# A nanobody against a DUF222 protein, swap by swap

A phenylalanine on a helix of the target, a DUF222 domain-containing protein, lay at the heart of this site. The starting nanobody gathered several aliphatic side chains around its ring, while pairing backbone to backbone with the target's N-terminal strand.

Target sequence: MEVRRPKVLDTHPGEEIVAWAREQLAIAQSILDNPGGGLLFATQTIGQVRSGLAERDATRWREVVELLDRAEDASVHREFGVARKLLDEAAAKVV

Starting nanobody: QVQLQESGGGLVQAGGSLRLSCTTSGRISSIKIVSWFRQAPGEEREFVGAILVSNGITLYADSVKGRFTISRDNAKNTFYLQMNSLKTEDTAVYYCAAGETYAAPAPEGYDYWGQGTQVTVSS

Predicted starting complex, target first:
């Protein structure tokens, strides 16, 4: 399966990235609660937020990026409880 | 309810290009994923690709990798399948499908289907 992720900087200027990131993390949280066939979308959504925040301001988002990196890895290894907890922690810091 | 209408099918020579459209109407706010499937005579329906509506992430079957692209229009009610470098084995009826859950590549997970549009690729 080939995956393609749009660049966040091209679609979400300014403070809109915070609202966008929170929305995407909520989608990933929903999928991880009932992964089914949607797991790939969850891992790619986490990755999109991670890379988008890092590109926008790696210093401001350092902790969130680290949490999302770990959540993405846990999701790939199907450790859904770990991934969900890491996503919750990350989402609380997207302010 | 959501309605889907495909258009843009036709006859094209191998190596050519064609763009399919899937126009959506109705309660489209509930749609999470839009996908394209295709079915050749005597074969099972095959997943082609999907787009996650909220963030634009796309997935493609290996058989169309690098040749097909899914996108969405600015009005957000039409989805496109751009098909480049077409091969005779791409000949099929192409369907768009929409789901209220995240269910790629399984066709059983899609709630709404269009009627299909024929694509014929001649050598």
């Amino acid at each position: 399966m080939e995956v393609r992720r749009p660049k966040v900087l091209d679609t979400h200027p300014g403070e809109e990235i915070v609202a966008w990131a929170r929305e995407q993390l909520a989608i990933a949280q929903s999928i991880l609660d009932n992964p089914g066939g949607g797991l790939l979308f969850a891992t790619q959504t986490i990755g999109q937020v991670r890379s988008g925040l890092a590109e926008r301001d790696a210093t401001r988002w350092r902790e969130v990026v680290e949490l999302l990196d770990r959540a993405e890895d846990a999701s790939v290894h199907r450790e859904f409880g770990v991934a969900r907890k890491l996503l919750d922690e990350a989402a609380a810091k997207v302010v | 309810q959501v309605q889907l209408q495909e258009s843009g099918g036709g006859l094209v020579q191998a190596g050519g290009s064609l763009r399919l459209s899937c126009t959506t109407s109705g309660r489209i706010s509930s749609i999470k994923i839009v996908s394209w499937f295709r079915q050749a005579p005597g074969e099972e329906r095959e997943f082609v690709g999907a787009i996650l509506v909220s963030n634009g992430i796309t997935l493609y079957a290996d058989s169309v990798k690098g040749r097909f692209t899914i996108s969405r229009d600015n009005a957000k009610n039409t989805f496109y399948l751009q098909m480049n470098s077409l091969k005779t084995e791409d000949t099929a009826v192409y369907y768009c499908a929409a789901g209220e859950t995240y269910a790629a590549p399984a066709p059983e997970g899609y709630d709404y289907w269009g009627q299909g549009t024929q694509v014929t690729v001649s050598s």

Nothing here was measured; all structures and binding effects are computational predictions. Each mutant was built on the best design so far, called the baseline, and ranked against it. All swaps were in the nanobody, and numbering is sequential along each chain.

## CDR2 along the target's N-terminal strand

L52I+T58N changed two CDR2 residues: Leu52, which rested against the target's Phe41, and Thr58, whose backbone hydrogen-bonded to that of the target's Arg4. The mutant scored below the starting design. It had no reliable modelled pose, so the contacts could not show which swap was responsible.

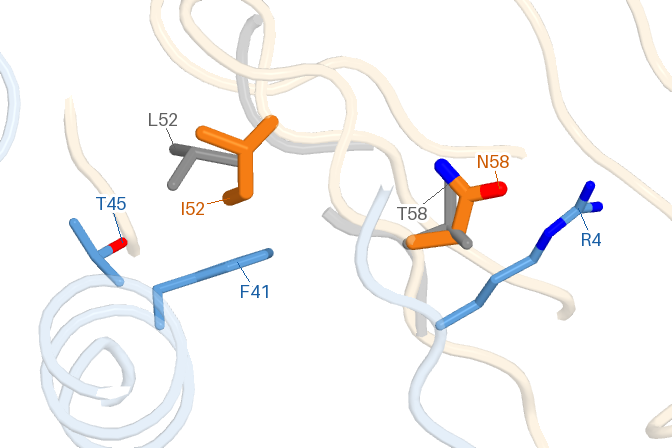
L52I+T58N is overlaid on the baseline pose near target Arg4, Phe41 and Thr45, with old side chains gray, new ones orange and target residues blue. Only one of the repeated predictions is pictured each time, with dashes for its possible hydrogen bonds; the description keeps to bonds found in a majority of the models.

In N55S+L59D, the outgoing Asn55 had hydrogen-bonded to the target's Gln24 and Thr45, and Leu59 had nestled among its Met1, Val3, Leu40 and Phe41. The pair was predicted to impair binding. Its placement was uncertain, but serine may have been too short for those bonds, and burying a carboxylate among nonpolar groups is usually costly.

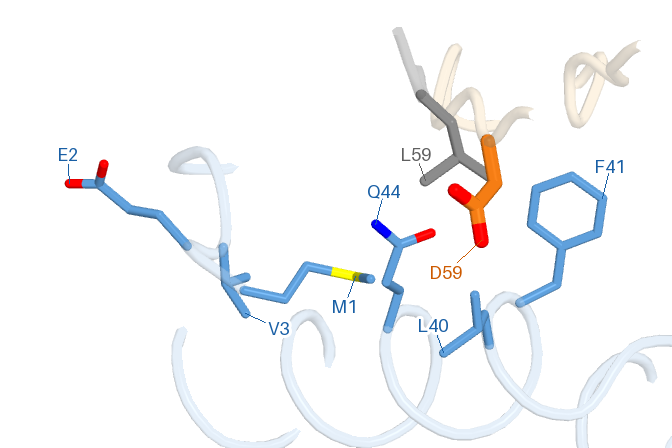
L59D is shown with target Met1, Val3, Leu40 and Phe41.

## The hydrophobic patch around the target's Phe41

S54A+A104F replaced two lightly engaged residues. Ser54 in CDR2 had grazed the target's Gln24 and Ile27, and Ala104 in CDR3 its Gly37 and Phe41. This mutant scored far above the start and became the baseline. Ala54 stayed peripheral, whereas Phe104 lay against the target's Met1, Gly37, Gly38, Leu40 and Phe41. Covering that nonpolar surface with a ring is a plausible explanation, although neither swap was tested alone.

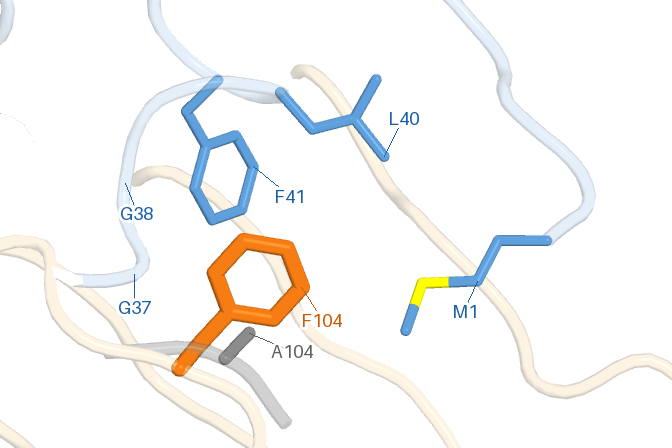
A104F is shown with target Met1, Gly37, Gly38, Leu40 and Phe41.

G56D+L59I altered CDR2 at Gly56, which skimmed the target's Arg4 and Pro6, and Leu59, which now touched its Val3, Leu40 and Phe41. The swaps were predicted to improve binding, and both were kept. Asp56 still made little contact, but Ile59 added the target's Met1 to leucine's partners. Elsewhere, the nanobody's Ala54 gained a backbone hydrogen bond to target Gln24, and its Phe104 lost touch with target Gly38. Isoleucine's branching may have fitted the patch better, though the aspartate could also have contributed.

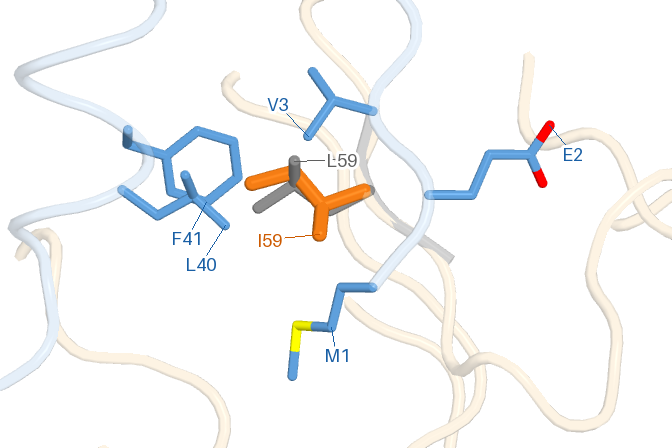
L59I appears beside target Met1, Val3, Leu40 and Phe41.

A50V+T58K involved CDR2's Ala50, which touched the target's Phe41, and the strand-pairing Thr58. It scored far below the baseline. No convincing complex emerged, perhaps because valine needed more room beside the ring than alanine's methyl group, or because lysine suited the strand poorly.

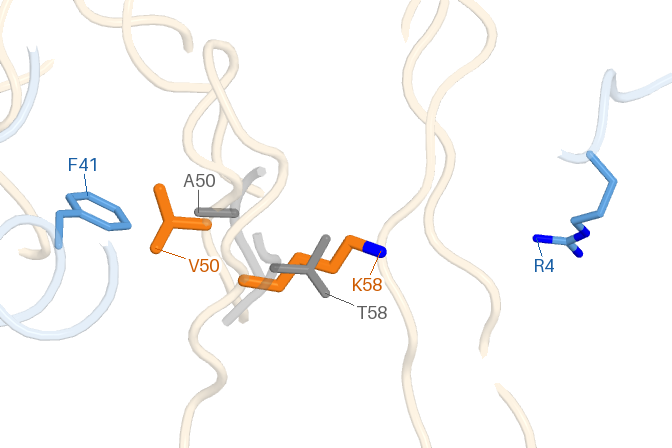
A50V+T58K is shown with target Arg4 and Phe41.

A50I+D56M changed the same alanine along with Asp56, at the fringe of the target's Arg4 and Pro6. The predicted effect was strongly deleterious, and the pose was unresolved. Crowding at nanobody position 50 would fit both the valine and isoleucine results, though each came with another swap.

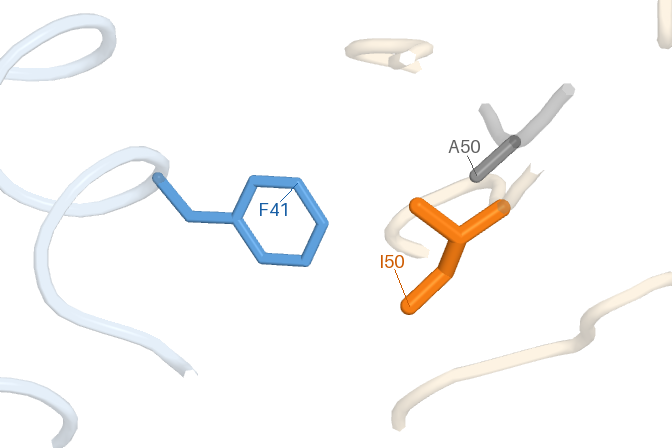
A50I appears next to target Phe41.

T58Y+I59Y put tyrosines in place of Thr58, paired with the target's Arg4, and Ile59, seated against its Met1, Val3, Leu40 and Phe41. This was predicted to impair binding severely. The complex could not be placed with confidence; a bulky phenol may not have fitted where leucine and isoleucine had.

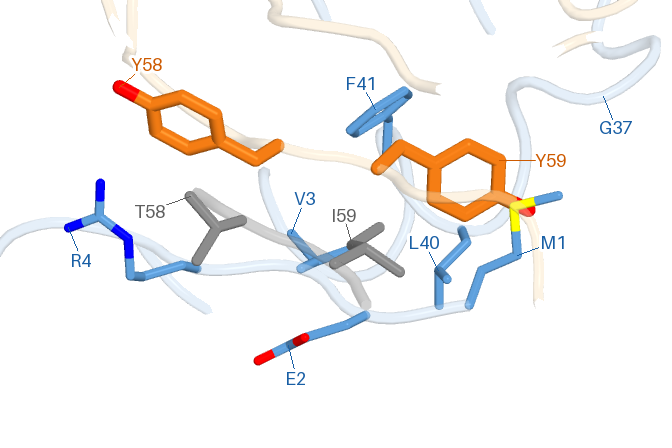
T58Y+I59Y is shown with target Met1 through Arg4, Leu40 and Phe41.

## Where CDR2 and CDR3 meet the target

N55F+F104I replaced Asn55, hydrogen-bonded to the target's Gln24, Thr45 and Gln48, and Phe104, which covered its Met1, Leu40 and Phe41. The mutant scored far below the baseline and gave no dependable pose. Either swap could have hurt, since a phenyl ring cannot make an amide's hydrogen bonds and isoleucine covers less surface than phenylalanine.

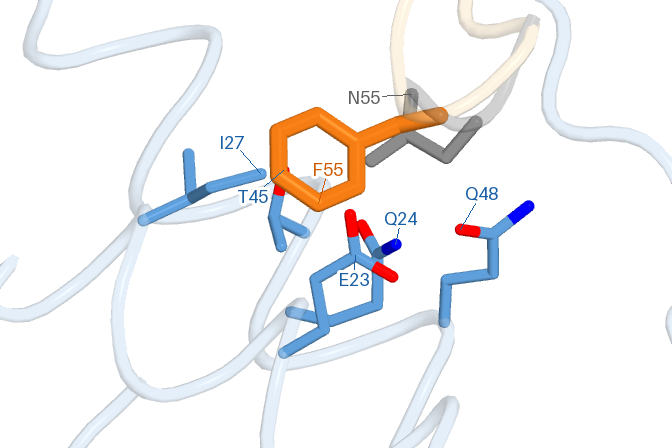
N55F is overlaid on the baseline pose near target Gln24, Thr45 and Gln48.

I59W+A103S changed Ile59 in the hydrophobic patch and CDR3's Ala103, which brushed the target's Gly36, Gly37 and Gly38. Together they were predicted to be highly deleterious. No clear binding mode was found, and an oversized indole at nanobody position 59 would be consistent with the tyrosine result.

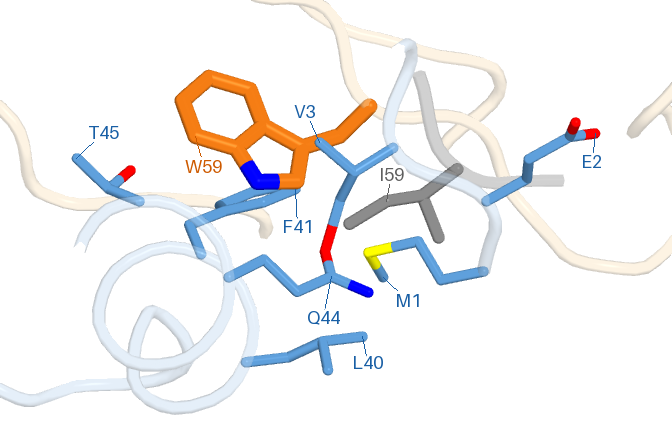
I59W is shown among target Met1, Val3, Leu40 and Phe41.

I59D+F104A exchanged two side chains that shared the target's Met1, Leu40 and Phe41. It scored far below the baseline. The geometry was uncertain, but the swaps probably stripped nonpolar cover from the patch while bringing a charge up to it.

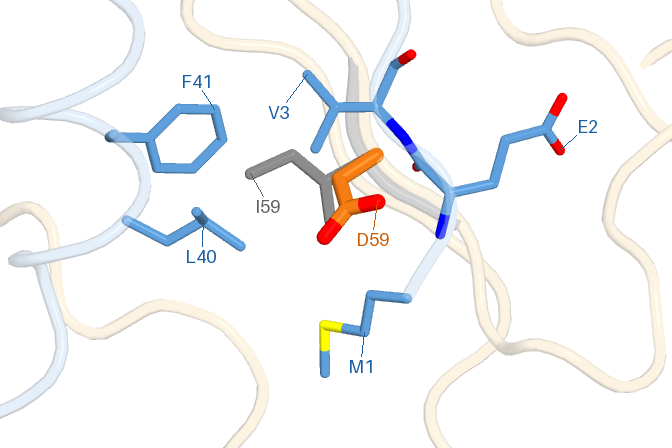
I59D is overlaid on the baseline pose beside target Met1, Val3, Leu40 and Phe41.

## CDR3 and the target's glycine stretch

Y102I+A103S altered CDR3 at Tyr102, which leaned on the target's helical Ile27 and Ile31, and Ala103, beside the target's glycines. The combination was predicted to impair binding greatly, and no trustworthy pose resulted. Isoleucine is hydrophobic, but it may have lacked the reach of tyrosine's ring.

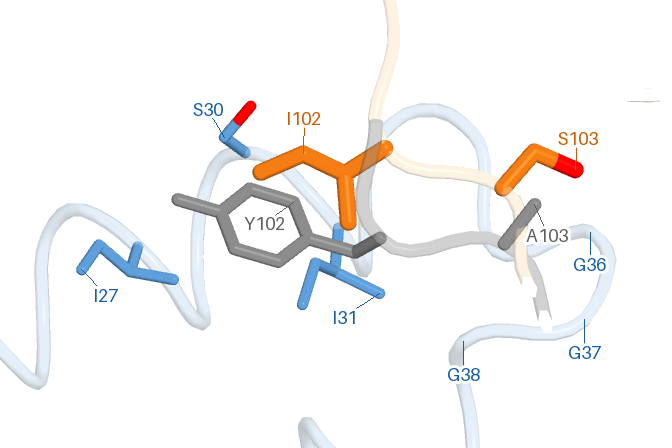
Y102I+A103S is shown with target Ile27, Ile31 and Gly36 through Gly38.

Y102V+F104W swapped that same tyrosine and Phe104, the ring over the target's Met1, Leu40 and Phe41. The result scored far below the baseline. With no settled pose, the reason is conjecture: valine may have been too short for the helix, or tryptophan too large for the patch.

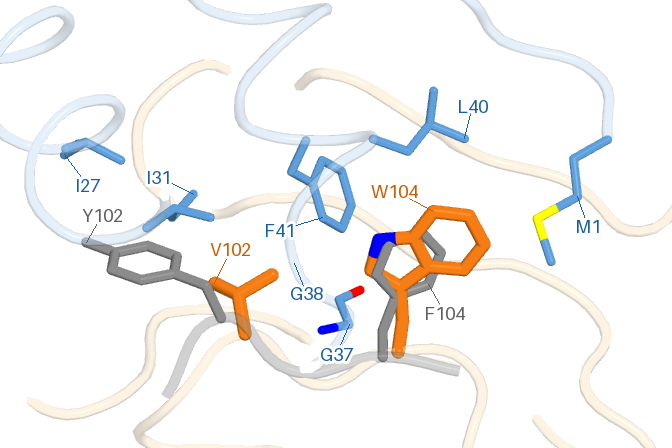
Y102V+F104W is overlaid on the baseline pose near target Met1, Ile27, Ile31, Leu40 and Phe41.

A103D+P105K introduced charges into CDR3 at Ala103, scarcely in contact with the target's glycines, and Pro105, which rested on its Met1. The pair was predicted to be beneficial and was carried forward. Asp103 settled against the target's Gly37 and Lys105 kept the Met1 contact, while the nanobody's Ile59 lost its contact with target Val3. A closer fit to the glycine stretch may have helped, but these small changes do not clearly explain the gain.

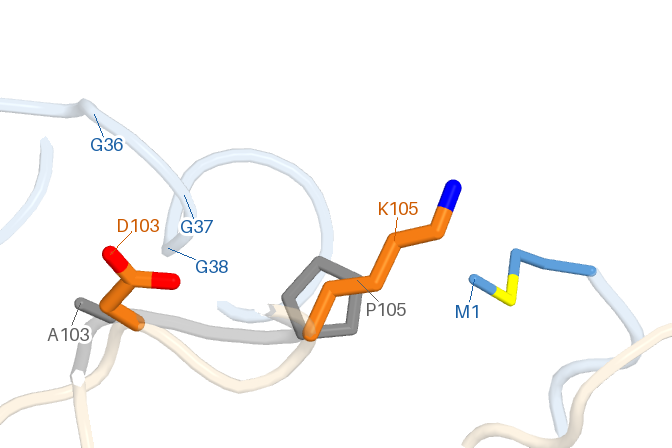
A103D+P105K is shown with target Met1 and Gly36 through Gly38.

Y102P+F104L replaced Tyr102, still on the target's Ile27 and Ile31, and Phe104, now touching its Met1, Gly37, Leu40 and Phe41. Against the new baseline, it was predicted to be strongly deleterious. Its position on the target was ill defined. Losing both rings probably cost packing, and proline may also have distorted the loop.

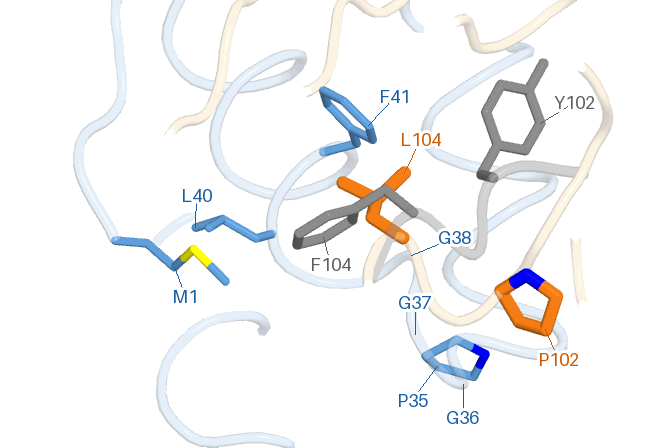
Y102P+F104L is overlaid on the baseline pose near target Met1, Gly37, Leu40 and Phe41.

## Across the strand and the helices

D56G+I59D restored glycine in place of Asp56, on the edge of the target's Arg4 and Pro6, and changed Ile59, which contacted its Met1, Leu40 and Phe41. The mutant scored far below the baseline. In a shifted pose, Gly56 made no consistent contact, and Asp59 met the target's Leu40 and Phe41 but not Met1. The nanobody's Phe104 picked up target Gly38, but its Phe47 left Met1, and its Ala54 and Asn55 lost backbone hydrogen bonds to target Gln24 and Gln48. A charge against the nonpolar patch was the likely problem, in keeping with the other Asp59 mutants.

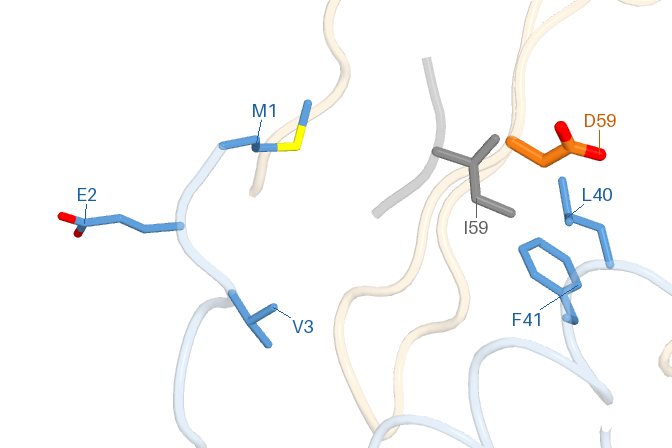
I59D is shown with target Met1, Val3, Leu40 and Phe41.

T58H+Y102L changed the threonine paired with the target's Arg4 and the tyrosine lying on its Ile27 and Ile31. These swaps were predicted to impair binding sharply, leaving no credible pose. Threonine's branched side chain favors an extended backbone, so histidine may have loosened the strand pairing, and leucine may have been a poor stand-in for a flat ring.

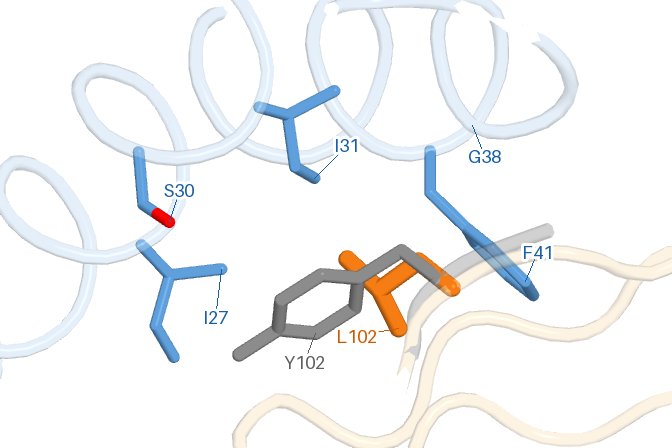
Y102L is overlaid on the baseline pose near target Ile27, Ser30 and Ile31.

Y102Q+K105M replaced the same helix-facing tyrosine and Lys105, a neighbor of the target's Met1. It scored far below the baseline and could not be positioned reliably. Loss of the ring would again fit, though methionine's part remained unknown.

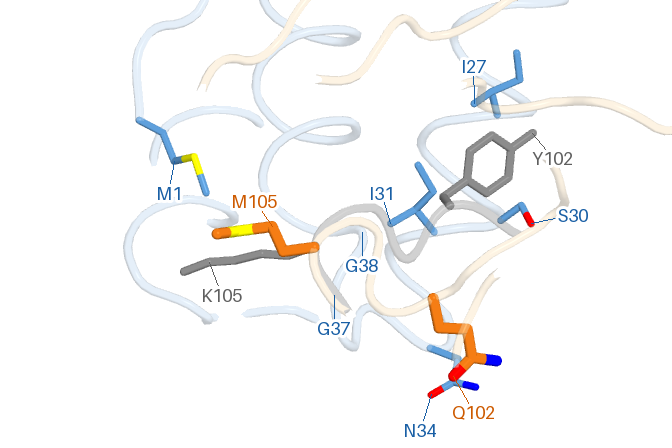
Y102Q+K105M is overlaid on the baseline pose beside target Met1, Ile27 and Ile31.

T58D+F104I altered Thr58, the backbone partner of the target's Arg4, and Phe104, spread over its Met1, Gly37, Leu40 and Phe41. The pair was predicted to be highly deleterious. The pose moved, with Asp58 forming a salt bridge to target Arg4 and Ile104 reaching only Gly37 and Phe41. The nanobody also lost its Phe47 contact with target Met1 and the backbone hydrogen bonds from its Ala54 and Asn55. The new ion pair apparently could not repay the lost packing and hydrogen bonds.

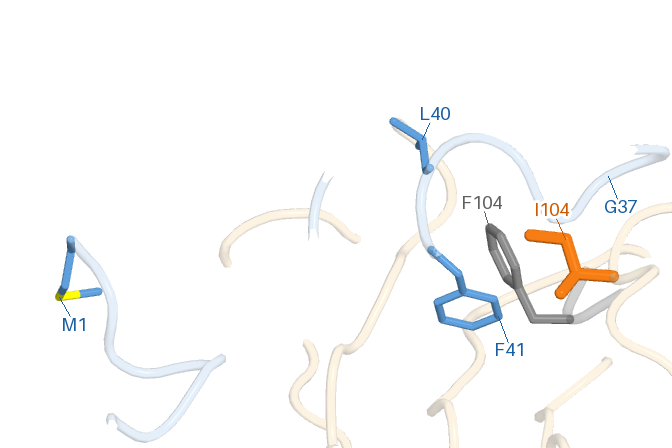
F104I is shown with target Met1, Gly37, Leu40 and Phe41.

## The whole interface

The best design overall carried S54A+G56D+L59I+A103D+A104F+P105K. It scored far above the start, and its interface was predicted with confidence.

Final nanobody: QVQLQESGGGLVQAGGSLRLSCTTSGRISSIKIVSWFRQAPGEEREFVGAILVANDITIYADSVKGRFTISRDNAKNTFYLQMNSLKTEDTAVYYCAAGETYDFKAPEGYDYWGQGTQVTVSS

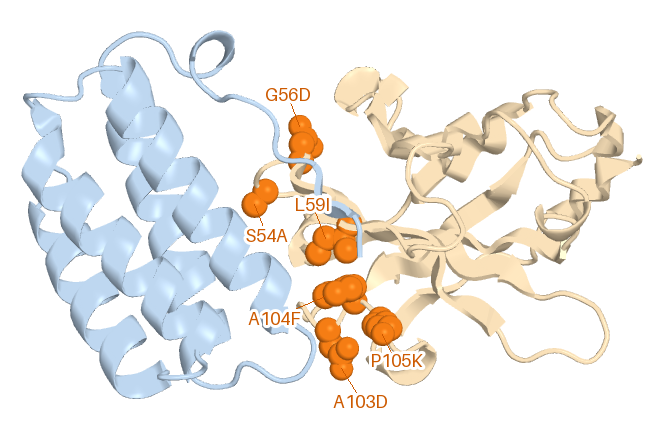
The final complex shows the target in pale blue and the nanobody in pale orange, with side chains that differ from the start as orange spheres.

Because swaps came in pairs, the preferences at single positions are inferences. Above all, the predictions favored a snug nonpolar enclosure for the target's Phe41, built from the nanobody's Ile33, Ala50, Leu52, Ile57, Ile59 and Phe104, with the last two also covering target Met1 and Leu40. Size appeared to matter: a small side chain at 50, a medium aliphatic one at 59, and phenylalanine at 104.

Around that core, the favored nanobody kept Tyr102 against the target's Ile27 and Ile31, and Asn55 hydrogen-bonded to its Gln24 and Thr45. Nanobody Thr58 and Tyr60 paired with the target's N-terminal strand, supported by nearby framework residues. Charges were accommodated at the binder's rim positions 56, 103 and 105.

The predictions argued against enlarging the binder's Ala50, putting aspartate or a large aromatic at 59, and replacing Leu52, Asn55, Thr58, Tyr102 or Phe104. They favored a binder that covers the hydrophobic patch without crowding it, preserves the strand pairing and keeps its charges at the edge.